User: The target is recombination protein NinB, with this sequence: MEKQVFNLVSPLVRRNAAHAIANVPDGYRCELRPRTRTLDQNSLLWSCLNDLARQVEWPINGKQERLSPHDWKDIMTASLWQENRVAMGVRGGFVMLGRRTSTMSVRAMTELVDFIHAFGDDHGVQWSPTSLGRDL

The starting minibinder is: EKKMTKEELDQEFDTMVMQVEQAGPRLAMSILNAFKSGIEYLRKNSDISKEALDEYDKKLDEALELAKEAYIEKLKNQ

In silico complex, binder last:
């Protein structure tokens, strides 16, 4: 009756999935597909971006400033995929334009999170449990 | 509509140099390439001289080569 979903990320989860298949009543449908972007991956991404926003200063107009998570998303996505588009800001400066995350594949999202982790590690970021995938 | 002045461009370049110095080589290359795109925009949308913009374009090309070398060296040491 109830849908069960297993993300096959460890041997333990694989065993649990196999056990469930063996023991569900007749009439259940079994579907295997690559993970698509999920709400959990979106929460992971924005948790990482929030950790950057809280902990990493960035030069703006000659001064170290804190950026918003959305600003970090634009910087990180532009850097990862070399989408070097810019716009003029309201004060005449250049602003990097990022990539939308709402349509990213699981693979692209994984690459982005890995890139953000590497950047934050280099800047001494202390990652929250959600940013490490522990509370998903 | 207000156009960017040469003084404002100089200030943006100095800020960009600060960003590059703390970014690590991969992000540095992206920042430098974004600034080059801004120079191309200014060729069509400012009164800043071609000579001044060309001088910045040359500086950016040189900085990109240094960032690329740093990135390759980082990969060799992983």
């Amino acid at each position: 009756m109830e849908k069960q979903v297993f993300n096959l990320v460890s041997p333990l989860v694989r065993r649990n999935a196999a056990h469930a298949i063996a023991n569900v009543p007749d009439g259940y449908r079994c579907e295997l597909r690559p993970r698509t972007r999920t709400l959990d991956q979106n929460s992971l991404l924005w948790s990482c971006l929030n950790d950057l926003a809280r902990q990493v200063e960035w030069p703006i107009n000659g001064k170290q400033e804190r950026l918003s998570p959305h600003d970090w998303k634009d910087i990180m996505t532009a850097s990862l995929w070399q989408e070097n588009r810019v716009a003029m800001g309201v004060r005449g400066g250049f602003v990097m334009l990022g990539r939308r995350t709402s349509t990213m594949s699981v693979r692209a999202m994984t690459e982005l999170v890995d890139f953000i982790h590497a950047f934050g590690d280099d800047h001494g970021v202390q990652w929250s449990p959600t940013s490490l995938g522990r509370d998903l | 509509e207000k156009k960017m002045t040469k003084e404002e461009l100089d200030q943006e370049f100095d800020t960009m140099v600060m960003q590059v110095e703390q970014a690590g080589p991969r992000l540095a290359m992206s920042i430098l390439n974004a600034f080059k795109s801004g120079i191309e925009y200014l060729r069509k949308n400012s009164d800043i001289s071609k000579e001044a913009l060309d001088e910045y374009d040359k500086k950016l090309d040189e900085a990109l080569e240094l960032a690329k070398e740093a990135y390759i060296e980082k990969l060799k040491n992983q």

Model: Every structure and every effect on binding here comes from a computer prediction, not from measurement.

User: What does T15I+Q19L+L27I do in the first trial?

Model: It is predicted to bind far worse, with no reliable pose. In the starting design, Thr15 and Gln19 on the binder's first helix hydrogen-bond to the backbone of target Gly62 and Pro59, respectively. Hydrocarbon side chains cannot do that, which may explain the drop, though binder Leu27 changes too.

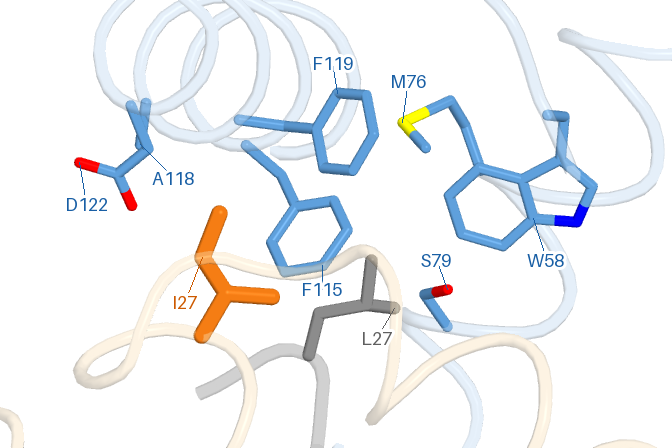
L27I near target Trp58, Phe115 and Phe119, with the old side chain gray, the new one orange and target residues blue. Dashes in these pictures mark polar contacts in a single prediction; the text follows the consensus of the predictions, so the two can differ.

User: And M18A+Q19W+L27Y?

Model: The predicted effect is strongly negative, and the binder cannot be placed with confidence. Alanine has little reach toward target Pro59 and Gly62, where binder Met18 rests. Tyrosine may crowd the site of Leu27, which sits on the second helix against target Trp58, Ile75 and Phe119.

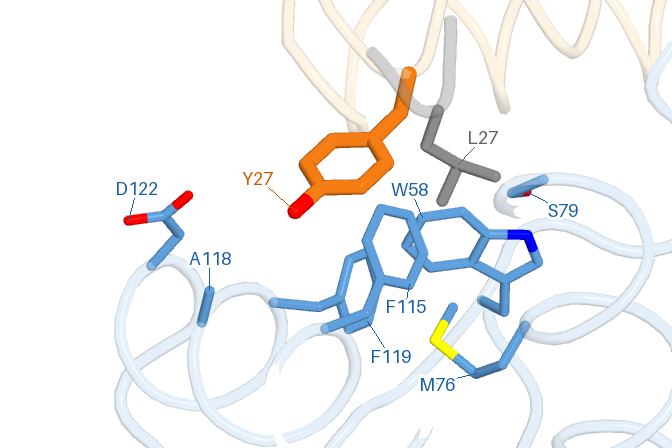
L27Y beside target Trp58, Phe115 and Phe119.

User: How does A23M+I31F+F35S fare?

Model: It is far inferior by the score, with no dependable pose. The binder's loop residue Ala23 and second-helix Ile31 both grow beside target Trp58, perhaps beyond the available room. Serine also removes the ring that binder Phe35 lays against target Phe94.

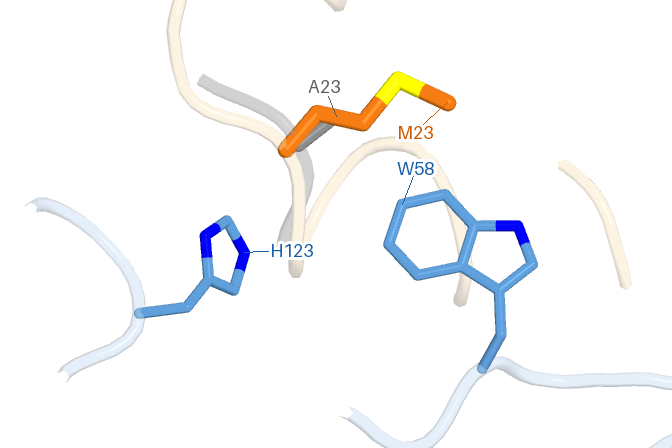
A23M with target Trp58 and His123.

User: What about R26K+A34V+Y41E, all on the second helix?

Model: This is predicted to bind better and becomes the baseline. Binder Lys26 keeps arginine's contact with target Phe115, adds Leu80, and hydrogen-bonds through its backbone to Gln82. Val34 reaches target Asn84 and Val86 as well as alanine's partner Met96. The closer packing plausibly outweighs the loss of binder Tyr41's contact with target Met88, but no substitution can be credited alone.

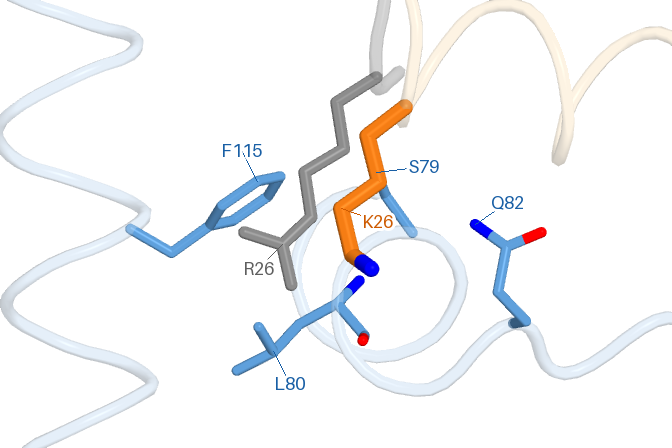
R26K among target Ser79, Leu80, Gln82 and Phe115.

User: What happens with T15H+Q22N+L27W?

Model: Predicted binding is far worse, and no trustworthy pose emerges. Gln22, on the binder's first helix, lies against target Trp58 and Pro59 and hydrogen-bonds to Gln64 and the backbone of Glu57. Asparagine may be too short for this, while the rings at binder positions 15 and 27 may be too bulky.

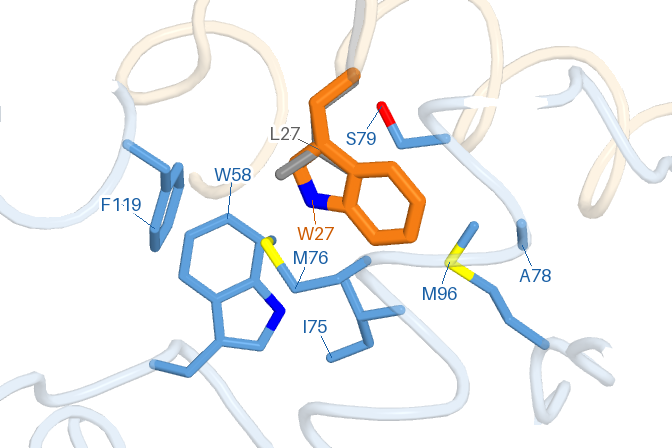
L27W, overlaid on the earlier design's pose, near target Trp58, Ile75 and Phe119.

User: And E12Q+S30Q+F35L?

Model: The predicted effect is strongly negative, despite new hydrogen bonds from binder Gln12 to target Asn61, and from Gln30 to Asn84 and the Glu83 backbone. Leu35 still touches target Phe94. However, binder Asn33 and Val34 lose target Asn84, and Leu27 loses its backbone bond to Ser79. Replacing the small Ser30 may displace the second helix.

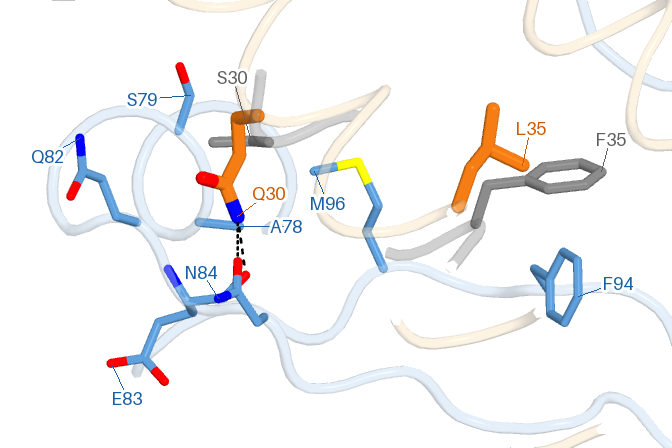
S30Q and F35L with target Ser79, Gln82, Asn84 and Phe94.

User: How does M4F+K26R+E65D compare?

Model: It is inferior by the score. Binder Arg26 bonds to the target's Leu80 backbone but gives up lysine's packing there and the backbone bond to Gln82, so it may fit less well. Phe4, in a binder loop, touches target Met88 and Phe94, while position 65 on the third helix makes no lasting contact.

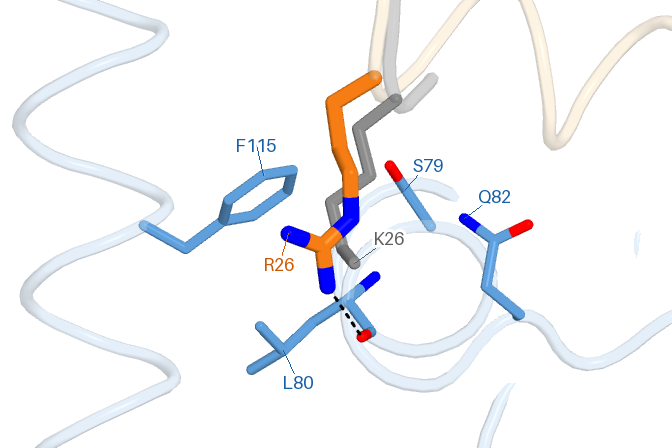
K26R beside target Leu80, Gln82 and Phe115.

User: What does T15A+Q19L+Q22E do?

Model: It is predicted to bind far worse, and its placement is uncertain. Binder positions 15 and 19 lose the polar groups that bond to the target's backbone. Glu22 keeps glutamine's shape but cannot donate a side-chain hydrogen bond, and it brings negative charge near target Glu57.

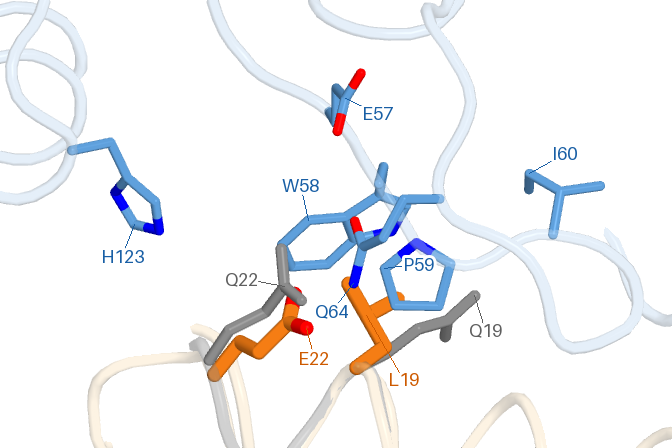
Q22E and Q19L, overlaid on the earlier design's pose, near target Glu57, Trp58, Pro59 and Gln64.

User: And F13Y+I31T+N33K?

Model: The predicted effect is neutral, so the baseline stays. On the binder's second helix, Lys33 keeps asparagine's contact with target Asn84 and adds a hydrogen bond to Gln82. Thr31 loses isoleucine's packing on target Trp58 and only grazes Met96, so gain and loss may cancel. Binder position 13 has no persistent target contact.

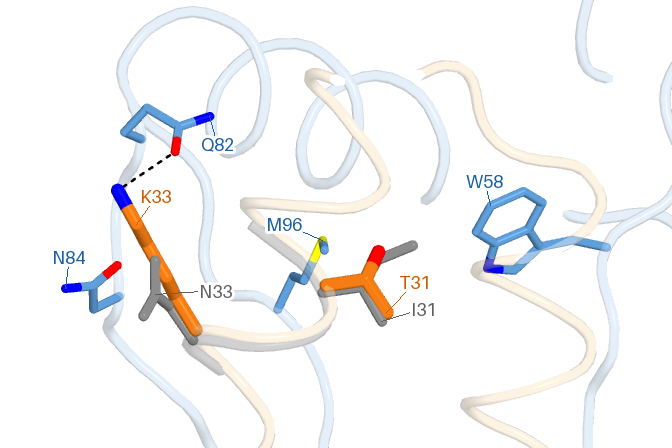
N33K and I31T with target Trp58, Gln82, Asn84 and Met96.

User: What about M4W+Q19L+S37E?

Model: It is far inferior by the score and lacks a credible pose. Leucine again removes binder Gln19's amide, a recurring suspect. Glutamate may also be unable to reproduce the bond from Ser37, on the binder's second helix, to the target's Asn84 backbone.

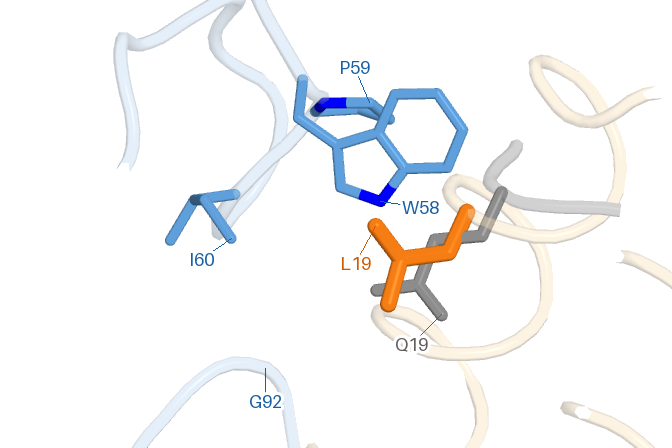
Q19L near target Trp58, Pro59 and Ile60.

User: How does M4L+Q22E+L27D turn out?

Model: The predicted effect is strongly negative, with no settled pose. Besides altering binder Gln22's hydrogen bonding, it puts a charge where Leu27 meets target Trp58, Ile75 and Phe119. Burying aspartate among such nonpolar groups is usually costly.

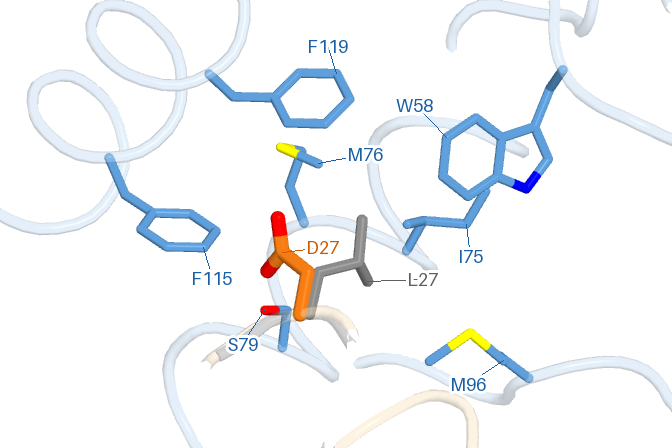
L27D, overlaid on the earlier design's pose, among target Trp58, Ile75 and Phe119.

User: And L9I+Q19G+K26H?

Model: This is predicted to bind far worse, although binder His26 gains hydrogen bonds to target Ser79 and Gln82. Gly19 only brushes target Trp58 and Pro59, loses glutamine's hydrogen bond, and may loosen the first helix. On that same helix, Ile9 lacks leucine's contact with target Phe94.

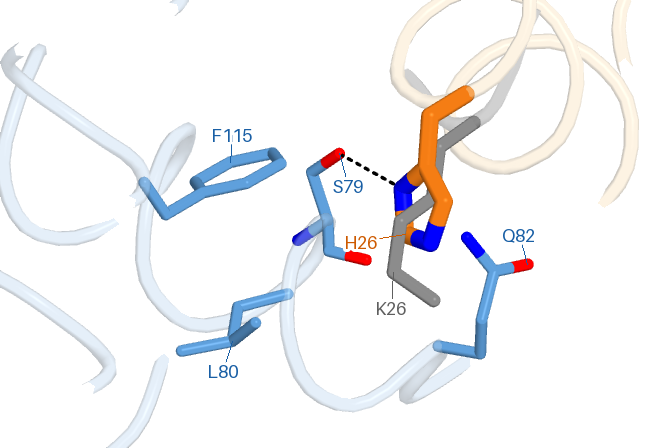
K26H with target Ser79, Leu80, Gln82 and Phe115.

User: What does F13Y+E21K+E55A do?

Model: It is superior by the score and becomes the baseline. These positions, on the binder's first and third helices, have no stable target contact before or after. Elsewhere, binder Glu12 and Lys74 gain hydrogen bonds to the backbone of target Phe94 and Asp122, respectively. The contacts do not reveal how the substitutions cause this.

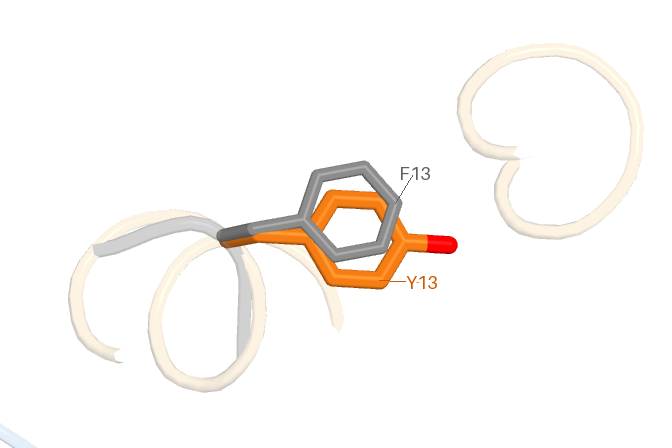
F13Y, with no target residue close enough to draw.

User: What about M4R+K26R+L27A?

Model: Predicted binding is worse. Binder Ala27 barely reaches target Ser79 and Phe119 and loses leucine's contacts with Trp58 and Ile75, probably leaving a gap. Arg4 trades methionine's packing on target Met88, Gly93 and Phe94 for a bond to the Gly93 backbone. Binder Arg26 keeps its contacts with target Leu80 and Phe115 this time, so lost packing there cannot explain the result.

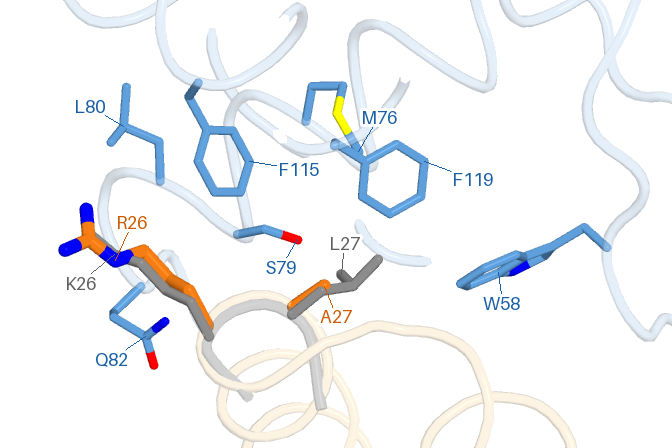
K26R and L27A near target Trp58, Leu80, Phe115 and Phe119.

User: And Q19F+S30L+S37Q?

Model: The predicted effect is strongly negative, and the pose is unresolved. Binder Gln19 loses its amide, and both serines give way to larger residues. Ser30 sits against target Ser79 and bonds to Gln82, so leucine removes a polar group and may crowd the site.

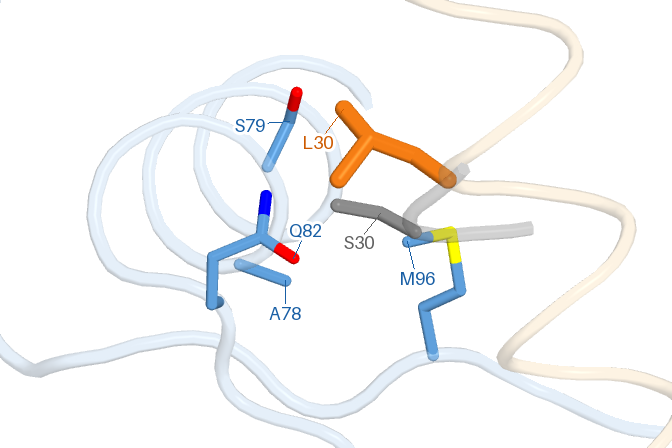
S30L, overlaid on the earlier design's pose, beside target Ala78, Ser79 and Gln82.

User: How does L9M+K26A+L27H fare?

Model: It is far inferior by the score. Binder Met9 loses target Phe94, and Ala26 loses Leu80 and Phe115. His27 touches target Phe115 and Phe119 but not leucine's partners Trp58, Ile75 and Ser79. This widespread loss of packing is the likely cause.

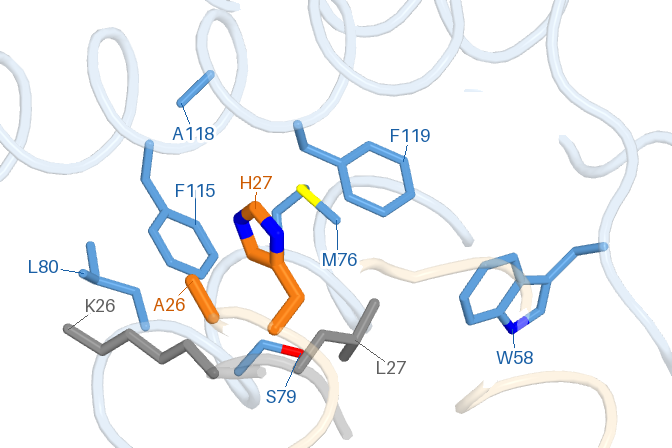
L27H and K26A with target Trp58, Leu80, Phe115 and Phe119.

User: What happens with E12L+K26Q+K74R?

Model: It is predicted to bind worse, even though binder Arg74 forms a salt bridge with target Asp122 and Gln26 bonds to the backbone of Ser79 and Leu80. Leu12 loses glutamate's hold on target Phe94, as do binder Met4 and Leu9. Uncovering that aromatic residue may cost more than the polar contacts return.

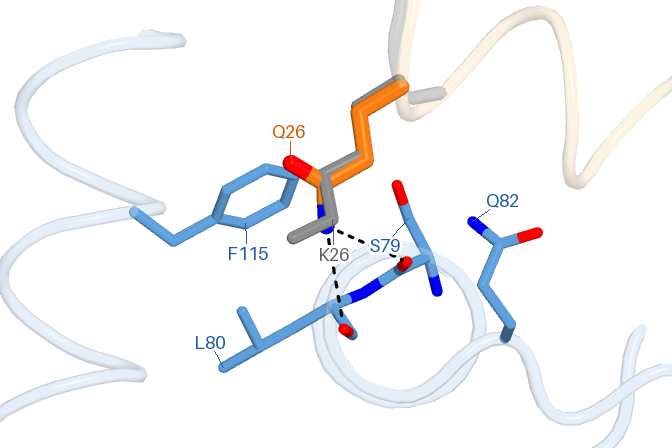
K26Q among target Ser79, Leu80, Gln82 and Phe115.

User: And L9K+L27M+L42I?

Model: The predicted effect is strongly negative, with no convincing pose. Binder Leu9 and Leu42 both rest on target Phe94, where added charge or altered branching may disturb the fit. Met27 stays nonpolar, and its share of the loss is unclear.

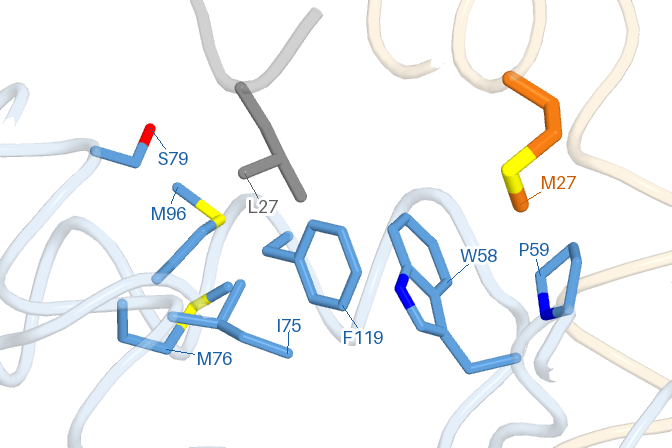
L27M, overlaid on the earlier design's pose, near target Trp58, Ile75 and Phe119.

User: What does L27I+I31V+N33K do?

Model: It is predicted to bind better and becomes the baseline. Binder Ile27 keeps target Ser79 and Phe119 and exchanges Trp58 and Ile75 for Phe115. Val31 only skims target Trp58, but binder Ala23 now rests on it. Lys33 bonds to target Gln82 and lies against Asn84, while binder Ser30 loses its Gln82 bond. The gain may come from this joint repacking. Since Ile27 is tolerated here, the first trial's drop more likely reflects binder positions 15 and 19.

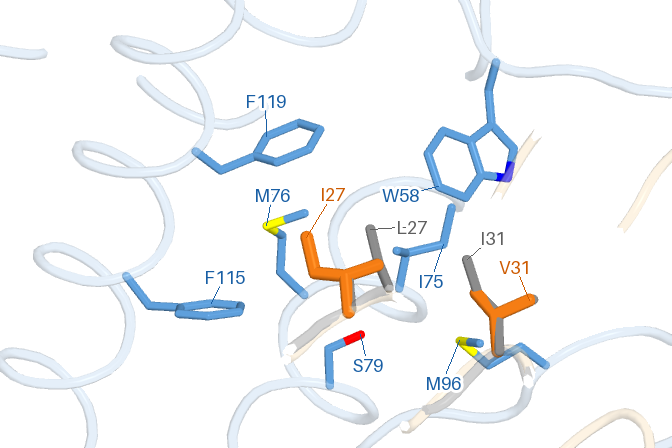
L27I and I31V with target Trp58, Met96, Phe115 and Phe119.

User: Which design is best overall?

Model: This latest baseline, which carries F13Y+E21K+R26K+L27I+I31V+N33K+A34V+Y41E+E55A. It is predicted to bind far better than the start, with a confidently modelled interface.

Its sequence is: EKKMTKEELDQEYDTMVMQVKQAGPKIAMSVLKVFKSGIEELRKNSDISKEALDAYDKKLDEALELAKEAYIEKLKNQ

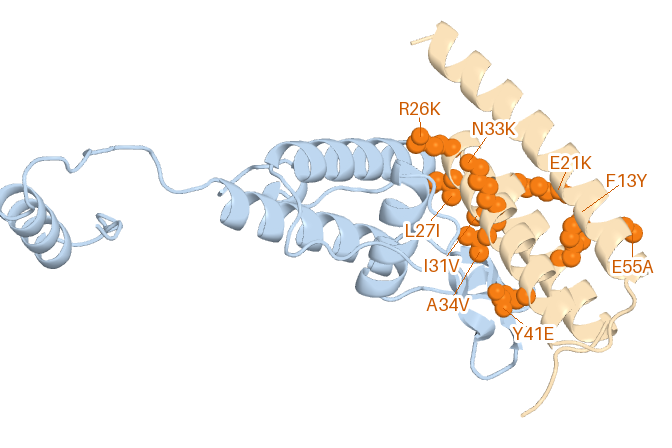
The whole final complex, with the target pale blue, the binder pale orange and side chains that differ from the start as orange spheres.

User: What does this target want from a binder?

Model: The predictions favor Thr15, Gln19 and Gln22 on the binder's first helix, combining packing around target Trp58 and Pro59 with hydrogen bonds to the nearby backbone. Every trial that replaces one of them is predicted to bind far worse, though always alongside other substitutions.

On the second helix, they favor Lys26 against target Leu80 and Phe115, and a branched nonpolar residue at 27 against Phe119. Small serines suit binder positions 30 and 37, with Lys33 reaching target Gln82 and Val34 covering Val86 and Met96. Binder Met4, Leu9, Phe35 and Leu42 provide nonpolar cover for target Phe94.

The predictions argue against rings, charge or a very small side chain at binder position 27, against bulk at 30, and against giving up packing to gain extra hydrogen bonds.